The target is archaeal elongation factor 1-beta, a protein of the translation machinery. Its site is a patch of strands and adjoining loops, mixing hydrophobic side chains with polar and charged ones.

Target sequence: MGQVLLTFEIMPNGLEVDLDTMRKGVETKISGFCKIEQVEIKPIAFGLKALMMNIVVEDEEGMMDRVEAEIGSVEGVQSARVFALNKI

Starting antibody Fv: VH: EVQLQESGPGLVKPSETLSLTCTVSGDSISSYSLNWIRQPPGRALEWMGYISVSGSTTYSLSLRSRITISRDTSKNQYSLRLSSVTAADTAMYYCALGEEGAGVPPYWGQGTTVTVSS VL: DIVLTQSPSSLSASVGDRVTITCRASESLYRGLLSYLHWFQQKPGKAPKLLIYLASYLFSGVPSRFSGSGSGTDFTLTISSLQPEDFATYYCQQYRDNLWTFGQGTKLEIK

In silico complex, binder last:
């Protein structure tokens, strides 16, 4: 019925992780059931960077947990957490 | 390569003002924040305060009434003043350049010892 | 102020041992989704050296036998196989509200 905009902050395992490769892995993993609206790079410290992704999903029970789990399973991802949630 | 060197008098009398300088070489200080950290003999590290890239200062609550941190970009130097010193202020004093985002100083000087004694 | 309490205050260990040092914060160190807790090594007469930043990220040039874990209030530094150069004092440091504090230190000595 409704849709939800999720903003994820996705942290790599470390500086050795190629962030573009990690981004593509995330996109491949979730594109079948999510719409990726925006991807930005956020500098953190000493060259460490986060991916910030705006992802639209159906407002269904368990969908946020599924997206979080799928992103977290991607090679090179240390953590993926919802930073913000908005109903649209 | 960025290097830091602390300098100043090694001996300060009680009730006087401790003054130290941190000279930075290898890069302009306009891009860095600077922390002062001290360590009494045989004791733990104690953060004293910092000066940000913008020139704003933040001081530890225990020292804020006695401490001033400043900089002079034309000399590529930072300064520490600590007024009304006592024997408790005897310590090794370090300057350290920091990463403001994470609040962590990867680059430290070698330190300079200050003794407060009559 | 946020108080950092390290455990143990000192320990003795042999080359090759696995060592674990803990740091407990009196308040959560989250700032957003990251925990602002850093680990330093200090040898006598020397300035501290950064090992781990943001709980778990290895600083450039630090050997991979060092690792950090934990979040929120409970943090761990692990040395997987001690080397002779690892005998030192270790400090945790926090930065959440523009104020810094250090833990009291953990002295790691040769057995």
């Amino acid at each position: 019925m409704g849709q939800v905009l999720l903003t994820f902050e996705i942290m790599p395992n470390g500086l050795e992780v190629d962030l573009d490769t990690m981004r593509k892995g995330v996109e491949t993993k979730i594109s079948g059931f999510c719409k990726i609206e925006q991807v930005e790079i956020k500098p953190i410290a000493f060259g460490l960077k986060a991916l910030m992704m705006n992802i639209v999903v159906e407002d269904e029970e368990g969908m946020m947990d599924r997206v979080e789990a799928e992103i977290g399973s991607v090679e090179g991802v240390q953590s993926a957490r919802v930073f913000a949630l908005n109903k649209i | 390569e960025v290097q830091l060197q602390e300098s100043g008098p090694g001996l300060v009398k009680p009730s006087e003002t401790l003054s130290l300088t941190c000279t930075v070489s290898g890069d302009s200080i306009s891009s860095y924040s600077l922390n002062w950290i001290r360590q009494p003999p045989g004791r733990a590290l104690e953060w004293m305060g910092y000066i940000s890239v913008s020139g704003s200062t933040t001081y530890s609550l225990s020292l804020r009434s006695r401490i001033t941190i400043s900089r002079d970009t034309s000399k590529n130097q930072y300064s520490l003043r600590l007024s009304s010193v006592t024997a408790a202020d005897t310590a090794m004093y370090y300057c350290a350049l920091g990463e403001e985002g994470a609040g962590v100083p990867p680059y430290w000087g070698q330190g300079t010892t200050v003794t407060v004694s009559s | 102020d946020i108080v950092l309490t390290q455990s143990p205050s000192s320990l003795s260990a042999s080359v090759g041992d696995r060592v674990t040092i803990t740091c407990r914060a009196s308040e959560s160190l989250y700032r957003g989704l990251l925990s602002y807790l850093h680990w330093f090594q200090q040898k006598p007469g020397k300035a501290p050296k950064l090992l781990i930043y943001l709980a778990s990220y290895l600083f450039s040039g630090v050997p991979s036998r060092f690792s950090g874990s934990g979040s929120g209030t409970d943090f761990t530094l692990t040395i997987s196989s001690l080397q002779p150069e690892d005998f030192a004092t270790y400090y945790c440091q926090q930065y959440r509200d523009n104020l810094w504090t250090f833990g009291q230190g953990t002295k790691l000595e040769i057995k």

Numbering runs sequentially along each chain, without an antibody scheme. All structures and outcomes are computed rather than measured, with each effect judged by comparing predicted interfaces.

At the start, target Phe46 is surrounded by heavy-chain Glu99, Val104 and Pro106 and light-chain Leu50, Tyr53 and Phe59. Light-chain CDR-L1 and CDR-L2 cover the area around target Met11, Gln78 and Arg81.

## Round 1: CDR-H3 and CDR-L2

Heavy-chain E99I + light-chain Y57R underperforms the start in silico. Glu99 originally rests against target Ala45 and Phe46, while Tyr57 lies across Met11, Asn13, Gly14 and Leu48 and hydrogen-bonds to Gln78 and the Pro12 backbone. Flexible, charged arginine may substitute poorly for that ring, but the variant cannot be placed reliably and either replacement could be responsible.

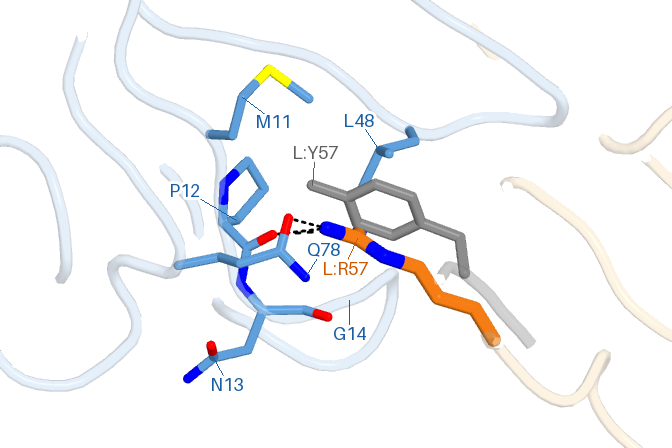
Light-chain Y57R beside target Met11, Pro12 and Leu48, with the old side chain gray, the new one orange and target residues blue. Each close-up shows one of several predicted models, with close polar atoms joined by dashes; the description keeps to bonds found in a majority of the models.

## Round 2: CDR-H3 and CDR-L1

Heavy-chain P106A + light-chain L33F comes out about level in the prediction. Ala106 keeps proline's contact with target Phe46. Phe33 meets target Glu9, Arg81 and Phe83 as leucine does, adding only Val82. The start remains the running best.

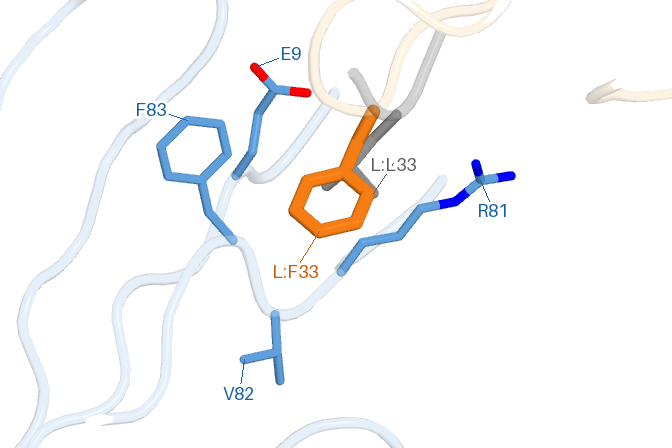
Light-chain L33F with target Glu9, Arg81, Val82 and Phe83.

## Round 3: Two peripheral positions

Heavy-chain G101T + light-chain L29V outperforms the start in silico and becomes the running best. CDR-H3 position 101 only grazes target Ile44 before and after, and CDR-L1 position 29 stays without a stable contact. The contacts do not explain the gain.

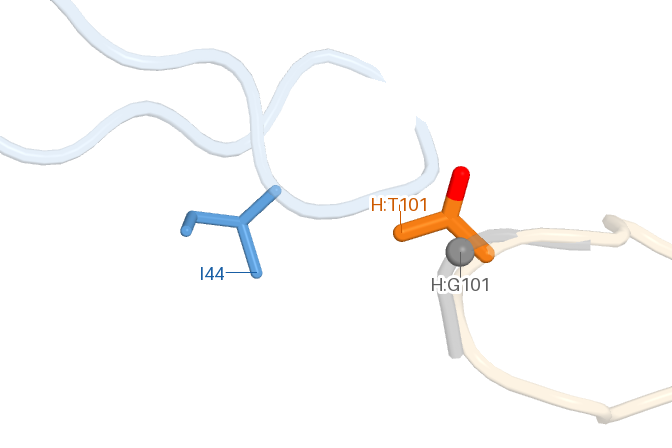
Heavy-chain G101T near target Ile44.

## Round 4: CDR-L1 and CDR-L2

Light-chain Y30L + L54D falls far behind in the prediction, with no dependable binding mode. In the running best, Tyr30 brushes target Arg81, and Leu54 lightly touches Ile44, Ala45 and Leu48. A carboxylate beside those nonpolar residues could be costly to shield from water, though losing Tyr30 may also matter.

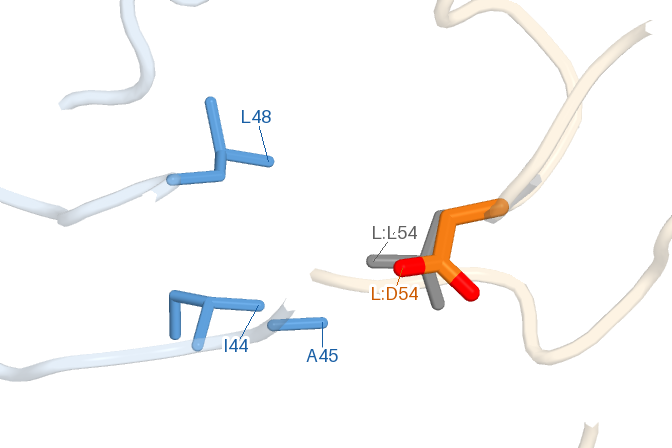
Light-chain L54D, overlaid on the earlier pose, near target Ile44, Ala45 and Leu48.

## Round 5: Two aromatic residues

Light-chain Y53D + F59L underperforms by a wide margin in silico. Framework Tyr53 and CDR-L2 Phe59 both press against target Phe46 in the running best. The variant's placement is uncertain, but removing both rings and introducing a charge plausibly disrupts this hydrophobic enclosure.

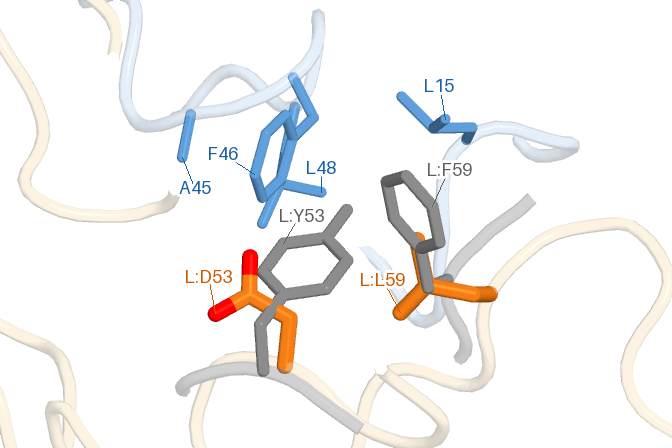
Light-chain Y53D + F59L, overlaid on the earlier pose, around target Ala45, Phe46 and Leu48.

## Round 6: Neighbors in CDR-L2

With light-chain S56G + Y57L, the design comes out far behind in the prediction and cannot be positioned with confidence. The replacements remove the hydroxyls that bond to target Gln78 and the Pro12 backbone, along with tyrosine's broad ring. Their separate effects are unresolved.

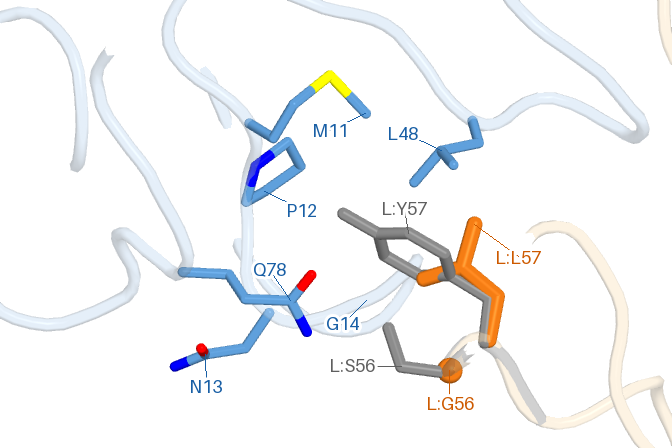
Light-chain S56G + Y57L, overlaid on the earlier pose, near target Met11, Pro12 and Gln78.

## Round 7: Alanine and aspartate

Heavy-chain P106A + light-chain S35D comes out ahead in the prediction and is carried forward. Ala106 again preserves the contact with target Phe46. Like the serine before it, CDR-L1 Asp35 has no consistent partner in this model, so the contacts leave the improvement unexplained.

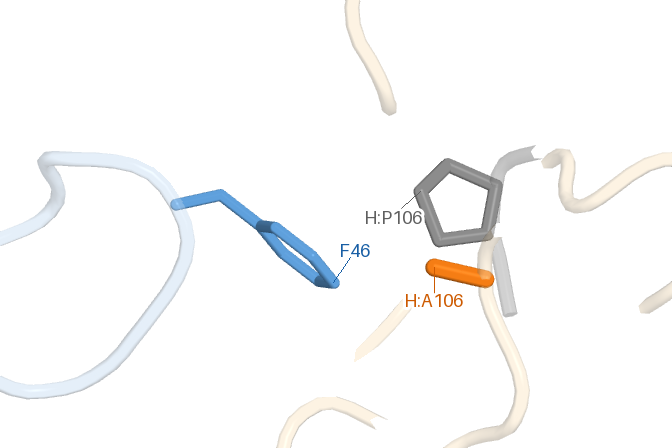
Heavy-chain P106A beside target Phe46.

## Round 8: Three contact positions

Heavy-chain E99Y + light-chain L33D + Y53V greatly underperforms in silico, yielding no trustworthy pose. Glu99 and Tyr53 both border target Phe46 in the running best, while Leu33 lies against Glu9, Arg81 and Phe83. Reshaping the Phe46 enclosure could hurt, as could placing an aspartate near the like charge of Glu9.

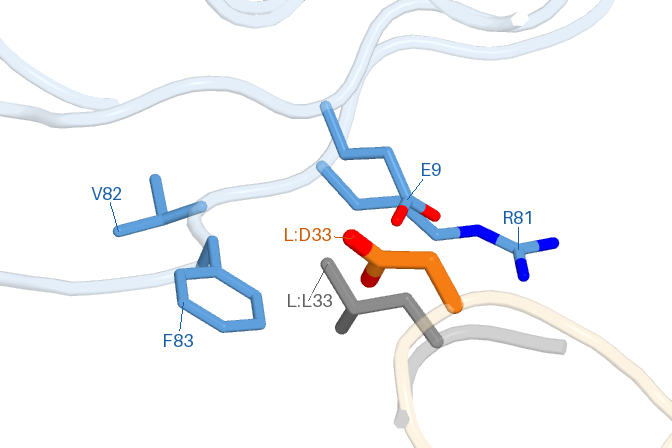
Light-chain L33D, overlaid on the earlier pose, with target Glu9, Arg81 and Phe83.

## Round 9: Position 33 in CDR-L1

Light-chain L33F alone outperforms the running best in silico and takes its place. The ring keeps target Glu9 but trades leucine's Arg81 and Phe83 contacts for Met11, Ile44 and Ala50, a nonpolar surface suited to phenylalanine. It sits differently in round 2, which suggests that its benefit depends on the surrounding sequence.

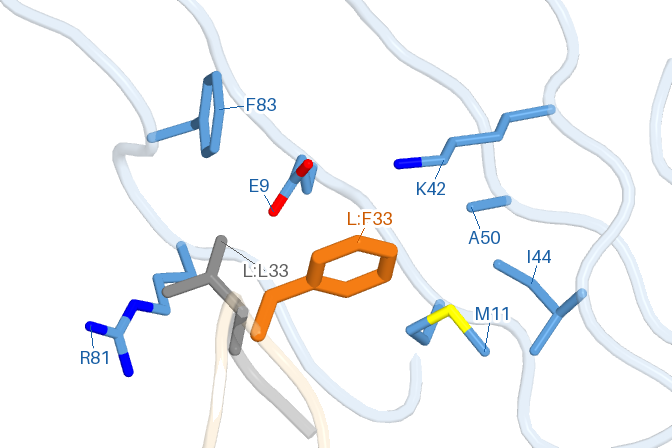
Light-chain L33F among target Glu9, Met11, Ile44, Ala50 and Arg81.

## Round 10: CDR-L2 and CDR-L3

Light-chain A55V + S56F + W100I comes out ahead in the prediction, and all three replacements are kept. Phe56 packs against target Gln78 where serine forms a hydrogen bond, and Tyr57 loses its own contacts with Gln78. Positions 55 and 100 have no lasting target contact before or after. The new packing may outweigh the lost bonds, but no replacement is isolated.

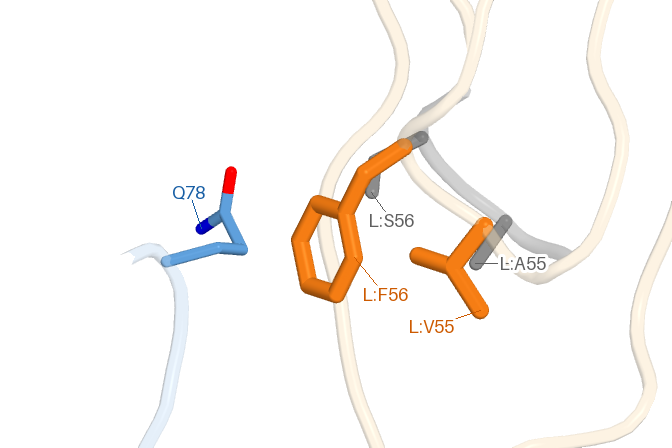
Light-chain A55V + S56F near target Gln78.

## Round 11: Three loops

Heavy-chain T101Y + light-chain D35N + Y57F lands far behind in the prediction. In the running best, Asp35 now forms a salt bridge with target Arg81, which neutral Asn35 loses. Phe57 still covers target Met11, Asn13 and Leu48 but lacks the hydroxyl that bonds to the Pro12 backbone. Tyr101 gains packing on target Ile44, apparently too little to compensate.

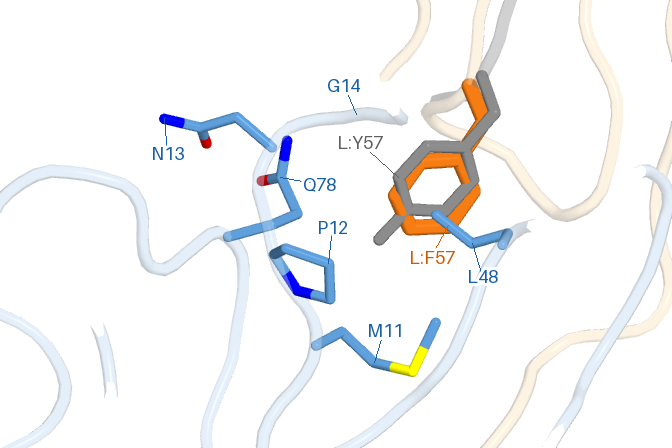
Light-chain Y57F with target Met11, Pro12, Asn13 and Leu48.

## Round 12: Isoleucines and asparagine

Heavy-chain V104I + light-chain D35N + L54I also underperforms heavily in silico. Ile104 retains the contact with target Phe46, and Ile54, like leucine, only skims the area around Ile44 and Leu48. The clearest change is again the missing salt bridge to Arg81, implicating D35N without isolating it.

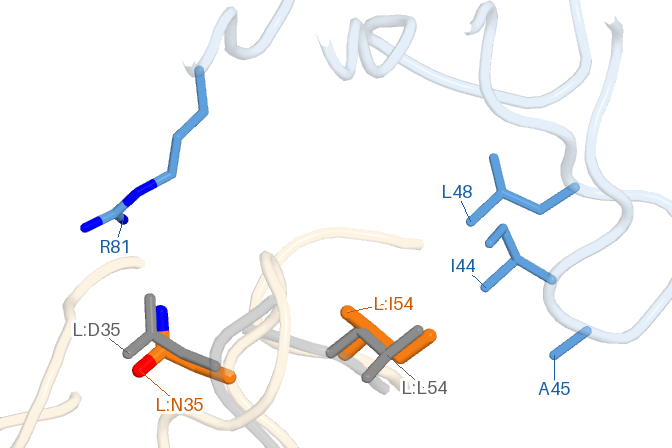
Light-chain D35N + L54I with target Ile44, Leu48 and Arg81.

## Round 13: Two leucines

Light-chain L34I + L54Y comes out far behind in the prediction. Ile34 loosens leucine's contact with target Met11, while the bulkier Tyr54 settles against Ile44. Light-chain Phe33 shifts from target Glu9, Met11 and Ile44 toward Val82 and Phe83, so the replacements may be crowding it out of its seat.

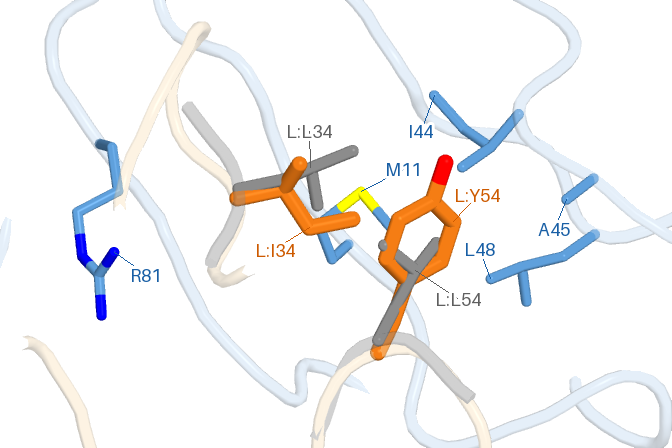
Light-chain L34I + L54Y near target Met11, Ile44 and Leu48.

## Round 14: Threonine and alanine

In silico, heavy-chain V104T + light-chain Y57A underperforms the running best. Thr104 still meets target Phe46, but Ala57 gives up tyrosine's packing and Pro12 hydrogen bond, merely brushing Leu48. Light-chain Phe56 reaches target Met11, while Phe33 loses Met11 and Ala50. The missing tyrosine is the likelier cause, although the more polar threonine could contribute.

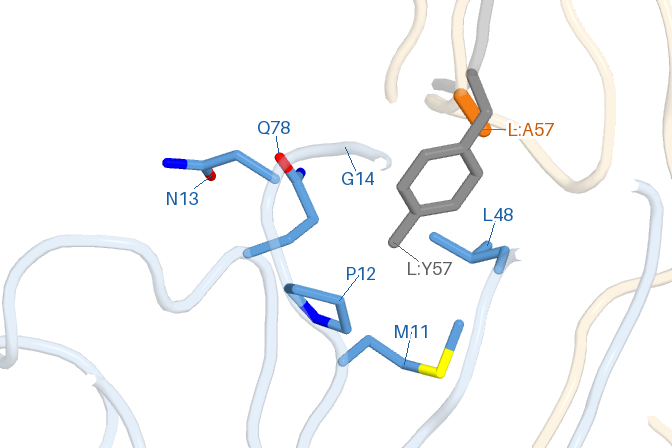
Light-chain Y57A with target Met11, Pro12, Asn13 and Leu48.

## Round 15: Histidine in CDR-L1

Light-chain F33H alone comes out behind in the prediction. Phe33 lies against target Glu9, Met11, Ile44 and Ala50, with its backbone bonded to Arg81. His33 instead meets Phe83 and hydrogen-bonds to the Val82 backbone. The smaller, more polar ring seems less suited to the hydrophobic patch.

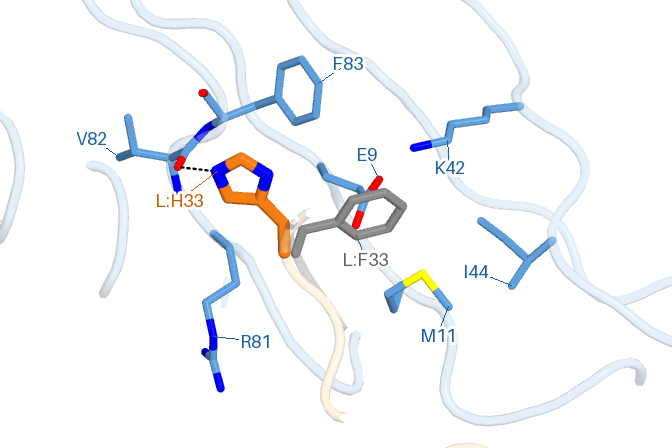
Light-chain F33H with target Met11, Ile44, Val82 and Phe83.

## What the predictions favor

The round 10 design is the overall best, far ahead of the start and with a confidently predicted interface. It carries heavy-chain G101T + P106A and light-chain L29V + L33F + S35D + A55V + S56F + W100I.

Final sequence: VH: EVQLQESGPGLVKPSETLSLTCTVSGDSISSYSLNWIRQPPGRALEWMGYISVSGSTTYSLSLRSRITISRDTSKNQYSLRLSSVTAADTAMYYCALGEETAGVPAYWGQGTTVTVSS VL: DIVLTQSPSSLSASVGDRVTITCRASESVYRGFLDYLHWFQQKPGKAPKLLIYLVFYLFSGVPSRFSGSGSGTDFTLTISSLQPEDFATYYCQQYRDNLITFGQGTKLEIK

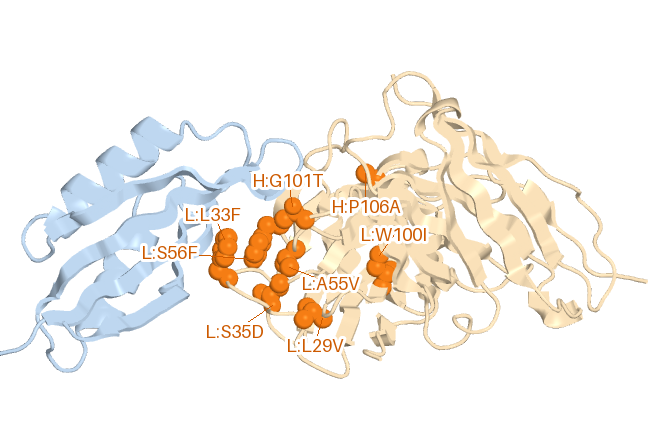
The final complex, with the target pale blue, the binder pale orange and side chains that differ from the start as orange spheres.

The predictions favor enclosing target Phe46 with light-chain Leu50, Tyr53 and Phe59 and heavy-chain Glu99, Val104 and a small residue at 106. On the light chain, they favor phenylalanine at 33 over target Met11, Ile44 and Ala50, leucine at 34 beside Met11, and aspartate at 35 opposite Arg81. An aromatic ring at 56 is accommodated against Gln78, and tyrosine at 57 supplies both broad packing and a hydrogen bond to the Pro12 backbone.

Histidine at light-chain 33 is disfavored on its own. Combined replacements also argue, less directly, against neutralizing Asp35, replacing Tyr57 or Leu54, stripping rings from around target Phe46, and placing charges against the hydrophobic surface.